# A nanobody against RimM, mutation by mutation

A lysine stands out on one helix of RimM, a 16S rRNA processing protein from a Bacillota bacterium. Its positive charge sits between glutamates and beside leucine and isoleucine side chains, so a binder meets charged and oily surfaces close together. The site also takes in a neighboring helix and a stretch of strand.

Target sequence: MVNELTLLIPIAMKSVVTANLRQELTDEIQEGISQMDLEIQQIEFQGRRALSALEREDLKSAMAFRGRIEEEKKKRTDMKSELLAKIEEINALPEGTEIQRGTVQAQVVVAPGTDLAALSRSELLIKDGIILEIRSETK

Starting nanobody: EVQLQASGGGLVQAGGSLRLSCAASRSSAYLLRMGWYRQAPGKQRELVASIKLNLRTNYPDSVKGRFAISRDNAENTVYLQMNSLKPEDTAVYYCNTEDELRGDFWGQGTQVTVSS

Folding the sequences together gives this model.
């Protein structure tokens, strides 16, 4: 008769907001913004060349193609606006704020009497890549 | 909340290829890192490939050169091209996304089975 089981449960990971973390997050977001700028430039260059050739031959098709070019550019400009807003959100977080960064799997042994809800509330607190605290409501 | 829908798994003979796709229910601006993980029975989940919004990729040595991750930022979709498949690649494959402020989100997984 089995009286215990080993389960894999998710453990929350949180990070403390520090100047280093802000810089890391904003640098990554800036790389994303640069990617959007590159894609917009590529759409503009390739789109104008194709549009110019098409305008000489079929004006109605050229107008529809222009609409598609502007739609593709708008997708990227909207993403860029969202990324800029994300930088502002990160810069507004007070230092010491805890933000959710994901989960890891932990092996736990459960048996009759185990408080399963308490296990699910366990978390790791991380500061600048170092585990600062392991929070657990179980022993 | 981000919903992730993975597809493209199946049964394939060793040496074959499969392409997985995963569509996210939220703008790529909130999905700075997307990736694929796999888990075989009795093993821990392991990273297979990841890709950032700027299209930089990362692969473990076990799949480098055989697998290629890509993403379409405008369509909020990530893909995994798997070539030269081996029986050791048999697992459930999960797409995920990581947001710096909201944590990670996981798809339901798709089975990949590679027969010898």
């Amino acid at each position: 008769m089995v009286n215990e089981l080993t389960l894999l449960i998710p453990i929350a990971m949180k990070s403390v907001v520090t100047a280093n973390l802000r810089q890391e997050l904003t640098d990554e977001i800036q790389e994303g913004i640069s990617q959007m700028d590159l894609e917009i430039q590529q759409i503009e260059f390739q789109g104008r060349r194709a549009l110019s050739a098409l305008e000489r031959e079929d004006l109605k098709s050229a107008m529809a193609f222009r609409g598609r070019i502007e739609e593709e550019k708008k997708k990227r400009t909207d993403m860029k606006s969202e990324l800029l807003a994300k930088i502002e959100e990160i810069n507004a977080l007070p230092e010491g704020t805890e933000i959710q960064r994901g989960t890891v799997q932990a092996q736990v042994v459960v048996a009759p009497g185990t408080d399963l809800a308490a296990l699910s509330r366990s978390e790791l607190l991380i500061k600048d890549g170092i585990i600062l605290e392991i929070r657990s409501e179980t022993k | 909340e981000v919903q992730l829908q993975a597809s493209g798994g199946g049964l394939v003979q060793a040496g074959g290829s499969l392409r997985l796709s995963c569509a996210a229910s939220r703008s790529s601006a909130y999905l700075l890192r997307m990736g694929w993980y796999r888990q075989a029975p009795g093993k821990q989940r392991e990273l297979v490939a990841s890709i950032k919004l700027n299209l930089r990729t990362n692969y473990p040595d076990s799949v480098k050169g055989r697998f290629a991750i890509s993403r379409d930022n405008a369509e909020n979709t990530v893909y995994l091209q798997m070539n030269s498949l081996k029986p050791e690649d048999t697992a459930v494959y999960y797409c995920n996304t990581e947001d710096e402020l909201r944590g990670d989100f996981w798809g339901q997984g798709t089975q990949v089975t590679v027969s010898s």

All structures and effects described here come from computation, and none from experiment. Residues are numbered sequentially along each chain, without an antibody numbering scheme.

That lysine is the target's K86. In the starting design, the binder's CDR1 and CDR3 loops both reach it, while CDR2 lies against the helix bearing the target's E28 and E31. Every mutation is in the binder, and each mutant is compared with the current lead, initially the starting design.

## S28G/R33K/D104G

This mutant leaves predicted affinity about the same, so the lead stays. In CDR1, S28 and its glycine replacement only graze the target. R33 forms a salt bridge with the target's E28 but also sits near the positive target residue R101, and lysine does neither. In CDR3, glycine gives up D104's hydrogen bond to the backbone of target T103. The binder's E100 switches its salt bridge from target K86 to target R101. Lost attraction and relieved repulsion may roughly cancel.

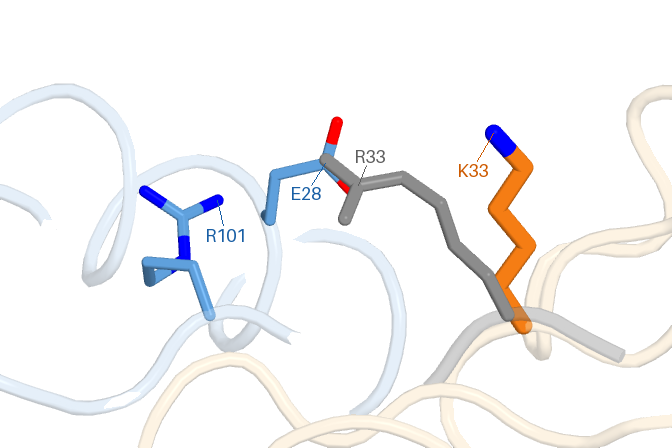
R33K near target E28 and R101, with the old side chain in gray, the new one in orange and target residues in blue. In every panel, a dashed line is a polar contact in that particular model; the description keeps to bonds found in a majority of the models.

## L55G/R56K/L101Y

Together these mutations are predicted to weaken binding. CDR2 loses both L55's contact with target Q35 and R56's salt bridge to target E31. In CDR3, L101 rests against the target's E89, I90 and I99, whereas tyrosine shifts to K86, I90 and L93 and hydrogen-bonds to the I90 backbone. The cost could come from either loop.

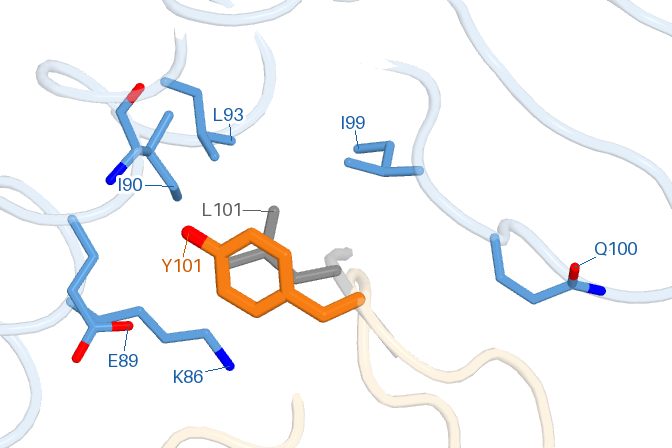
L101Y with target K86, E89, I90, L93, I99 and Q100.

## L101R

Predicted affinity is lower with L101R alone. Arginine makes a salt bridge with target E89, touches target L93 and pairs its backbone with that of target Q100, but it gives up leucine's contacts with I90 and I99. A long, charged side chain is probably a poor trade on this partly hydrophobic patch.

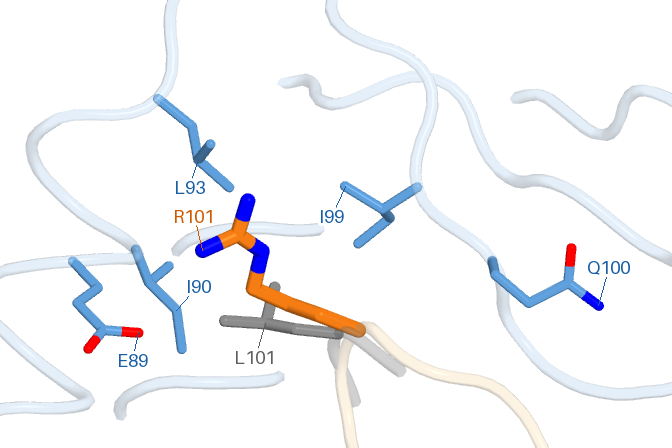
L101R with target E89, I90, L93, I99 and Q100.

## N54R

N54R is predicted to weaken binding. This CDR2 asparagine hydrogen-bonds to target E31, and arginine turns that into a salt bridge. The contacts do not explain the loss. One possibility is that E31, already paired with the binder's R56, has little to offer another large cation.

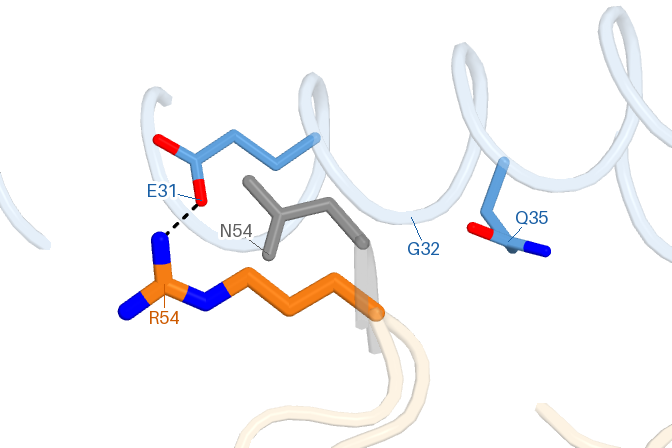
N54R beside target E31, G32 and Q35.

## E100Q

With E100Q, predicted affinity is higher, and the mutant becomes the current lead. The CDR3 glutamate touches target L25 and forms a salt bridge with target K86. Glutamine gives up that bridge, lies against the target's L25 and I29, and hydrogen-bonds to E28 and the L25 backbone. The side chains are nearly the same shape, but an amide can donate hydrogen bonds and a carboxylate cannot. That likely suits a spot lined by an acid and a backbone carbonyl.

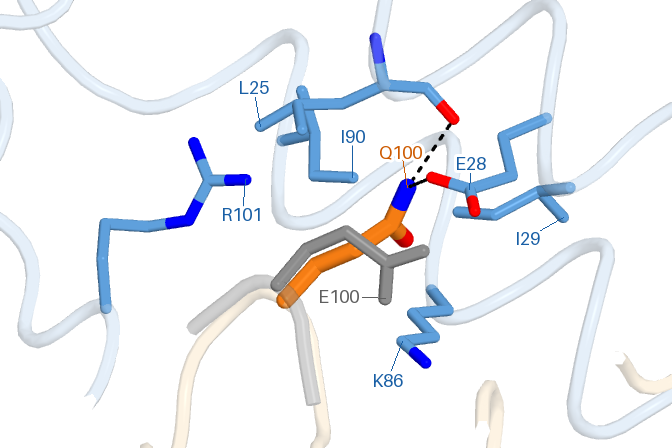
E100Q among target L25, E28, I29, K86, I90 and R101.

## R56Y

R56Y makes no appreciable difference to predicted affinity and is not kept. In the model of the current lead, R56 in CDR2 has no lasting contact with the target, and tyrosine finds none either. CDR1 picks up contacts with the target's M79, L83 and K86, to no evident benefit.

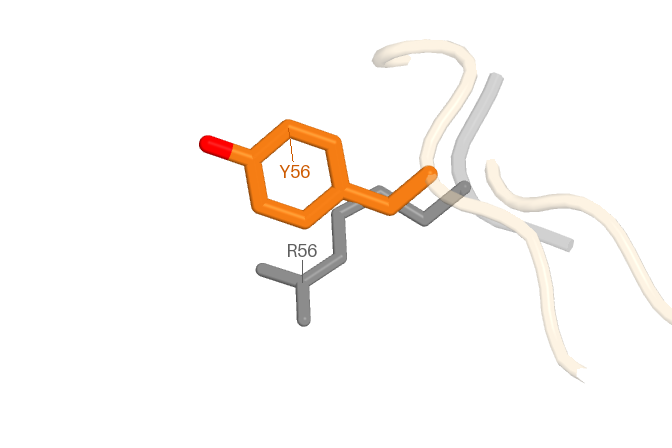
R56Y, with no target residue near enough to be drawn.

## K52H/L53Y

This pair is predicted to weaken binding greatly. In the lead's CDR2, K52 touches target E28 and forms a salt bridge with target E31, while L53 fits against target G32 and L83. The mutant cannot be placed reliably on the target, so any explanation is tentative. Histidine is mostly uncharged, and tyrosine may be too bulky for the space over G32.

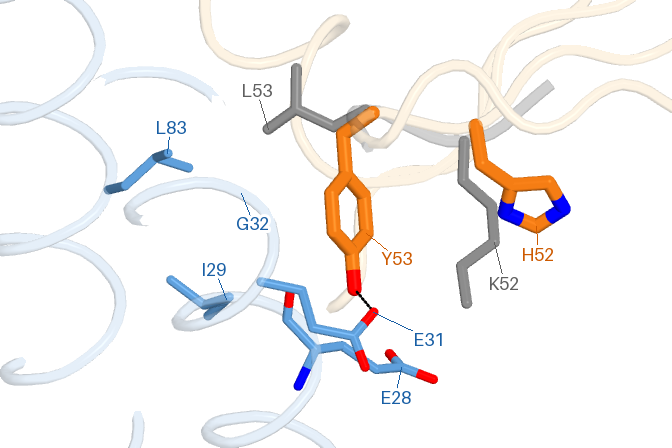
L53Y and K52H, with target E28, I29, E31, G32 and L83.

## N54S/L101T

N54S/L101T is predicted to strengthen binding and takes over as the current lead. In CDR2, serine still touches target E31, though without asparagine's hydrogen bond. In CDR3, threonine releases target I90, stays against I99 and hydrogen-bonds to the target's K86 and E89. With both a hydroxyl and a methyl group, it seems well matched to this mixed surface. CDR1 contacts also shift, and neither mutation is tested alone, so the credit belongs to the pair.

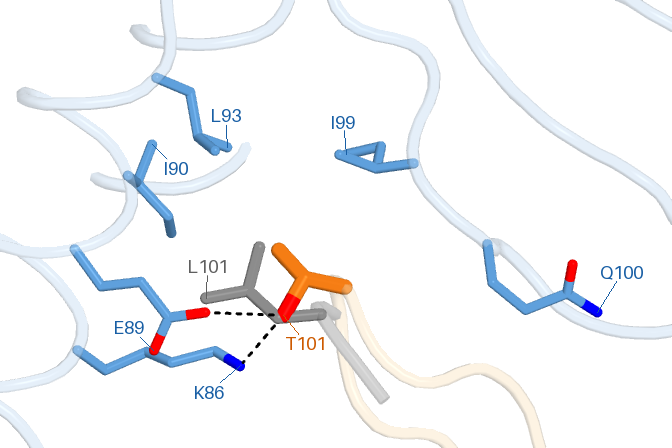
L101T with target K86, E89, I90, L93, I99 and Q100.

## R56Y again

Predicted affinity is essentially unchanged when R56Y is added to this lead, and arginine stays. Here R56 does form a salt bridge with target E31, which tyrosine only brushes. That bridge appears to contribute little.

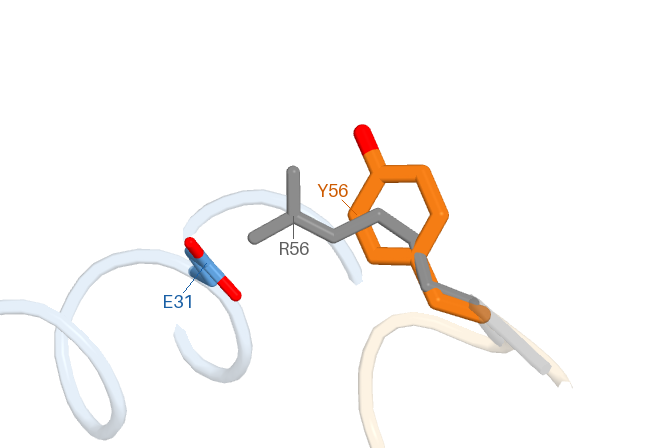
R56Y beside target E31.

## Y30M/L55G/E98N

These mutations raise predicted affinity, and all are carried forward in the new lead. Neither residue at CDR1 position 30 holds a contact with the target, and L55G removes CDR2's contact with target Q35. In CDR3, E98 has no steady partner, but asparagine hydrogen-bonds to the backbone of target R101. CDR1 also resettles, with S27 trading its hydrogen bond to target E82 for contact with target M79, which the binder's L31 now touches too. The new bond at position 98 is a plausible contributor, though its effect is not isolated.

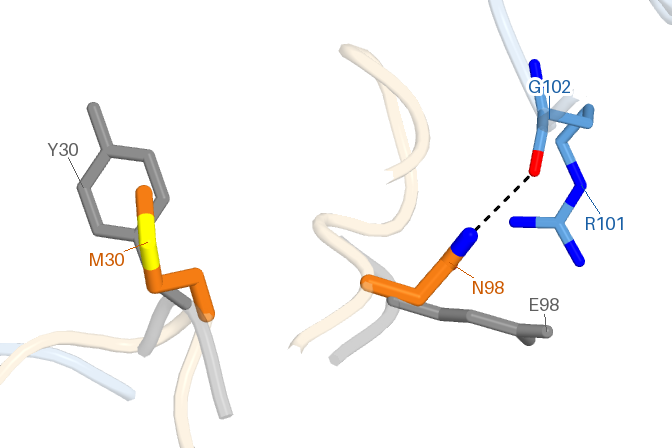
E98N and Y30M, with target R101 and G102.

## Q100E/T101Y

Predicted affinity falls sharply for this CDR3 mutant. Glutamate gains a salt bridge with target R101, but it loses glutamine's hydrogen bonds and puts a negative charge near target E28. Tyrosine lies against the target's E89, L93 and I99, without threonine's hydrogen bonds to K86 and E89. Both changes dismantle polar contacts, which probably explains the drop.

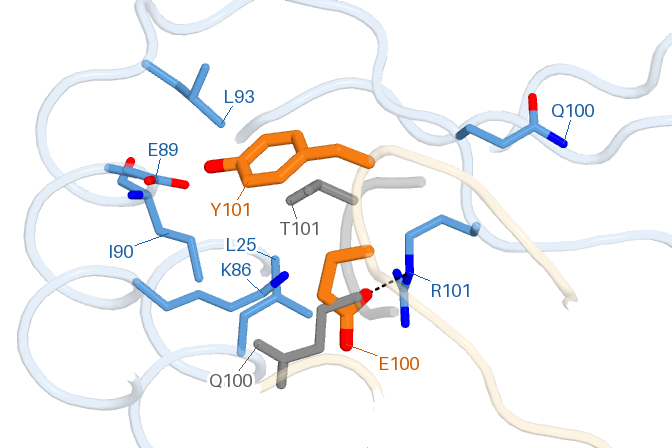
Q100E and T101Y, with target L25, K86, E89, I90, L93, Q100 and R101.

## Q100I/R102F

Binding is predicted to be much weaker with Q100I/R102F. Isoleucine touches the target's I29 and K86, but its side chain cannot hydrogen-bond to L25 or E28. Phenylalanine removes the binder's R102 charge from near target K86, yet it also loses that CDR3 residue's backbone pairing with target Q100. Added hydrophobic bulk apparently cannot replace these bonds.

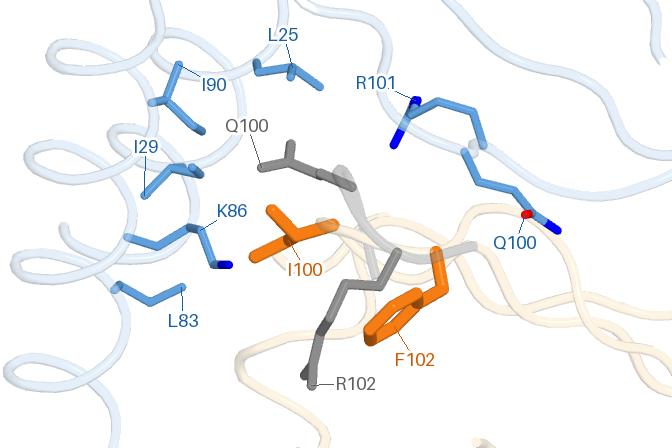
Q100I and R102F, with target L25, I29, L83, K86, I90, Q100 and R101.

## L53Q/S54I

A large loss of predicted affinity follows these CDR2 mutations. In the current lead, L53 spans the target's G32, M36 and M79, while glutamine reaches only M36. Isoleucine touches target E31 as serine does, but offers the acid no polar group. CDR1 also lets go of M79. The pair plausibly puts polar and nonpolar chemistry the wrong way round.

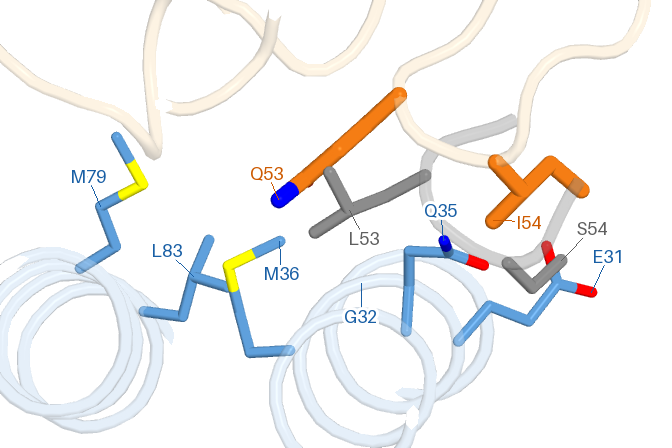
L53Q and S54I, with target E31, G32, Q35, M36, M79 and L83.

## Q100E/T101L

Restoring these starting CDR3 residues is predicted to weaken binding. Glutamate again gains a salt bridge with target R101 while sitting near target E28, and the binder's R33 loses its bridge to E28. Leucine recovers contact with target I90 but cannot make threonine's side-chain hydrogen bonds. The predicted loss is smaller than with Q100E/T101Y, suggesting that leucine fits position 101 better than tyrosine.

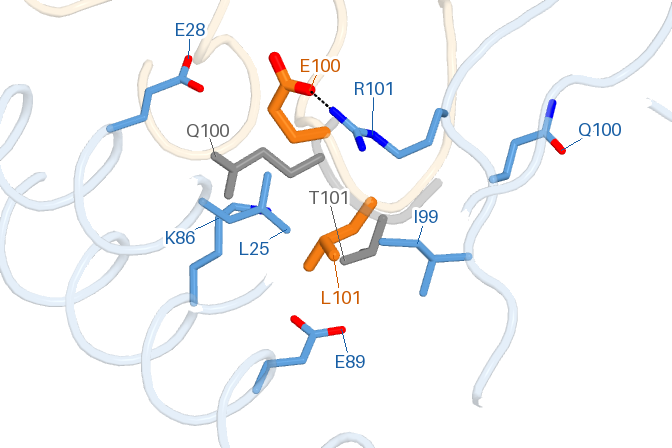
Q100E and T101L, with target L25, E28, K86, E89, I99, Q100 and R101.

## R33K/G103H

R33K/G103H is predicted to weaken binding severely. Lysine in CDR1 again fails to keep arginine's salt bridge with target E28. In CDR3, G103 pairs its backbone with target Q100, whereas histidine loses that bond and leans on target G102. Because R33K is tolerated in the first mutant, suspicion falls on histidine, which may not allow the backbone shape that glycine does. The backgrounds differ, however, so this remains an inference.

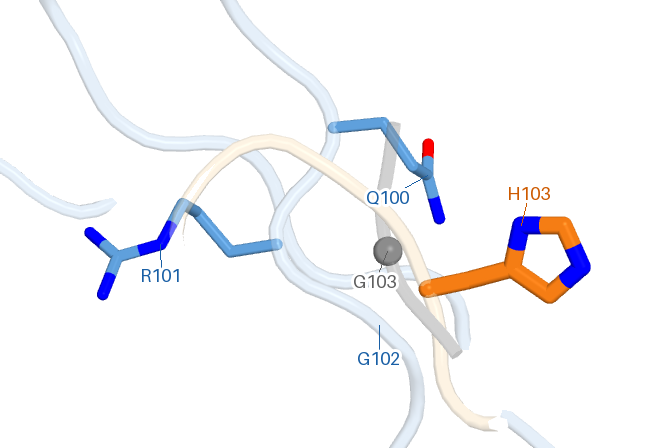
G103H beside target Q100, R101 and G102.

## The final design

The best design overall carries Y30M/N54S/L55G/E98N/E100Q/L101T. Its predicted affinity is far higher than that of the start, and its interface is modelled with confidence.

Final nanobody: EVQLQASGGGLVQAGGSLRLSCAASRSSAMLLRMGWYRQAPGKQRELVASIKLSGRTNYPDSVKGRFAISRDNAENTVYLQMNSLKPEDTAVYYCNTNDQTRGDFWGQGTQVTVSS

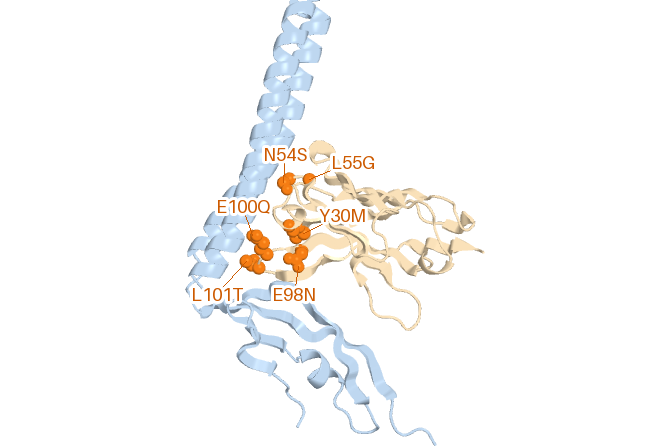
The final complex, with the target in pale blue, the binder in pale orange and side chains that differ from the start as orange spheres.

## What this target wants

The predictions favor a CDR3 rich in well-placed hydrogen bonds. The clearest case is a neutral amide at binder position 100, facing the target's L25, E28 and I29. With less direct support, they favor a small hydroxyl-bearing residue at 101 for target K86 and E89, and asparagine at 98 for the target's R101 backbone. The binder's R102 and G103 pair their backbones with target Q100, and its D99 forms a salt bridge with target K86.

In CDR2, the predictions favor lysine at 52, leucine at 53 against target G32, M36 and M79, and a small polar residue at 54. Binder positions 55 and 56 appear more forgiving.

They argue against glutamate at 100 and arginine at 54 or 101. From combined mutants, they also caution against isoleucine at 54 or 100, glutamine at 53, and rings at 52, 53 or 101 to 103. A new salt bridge alone is no reason to expect tighter binding here: the models prefer side chains that fit the space and preserve the surrounding hydrogen bonds.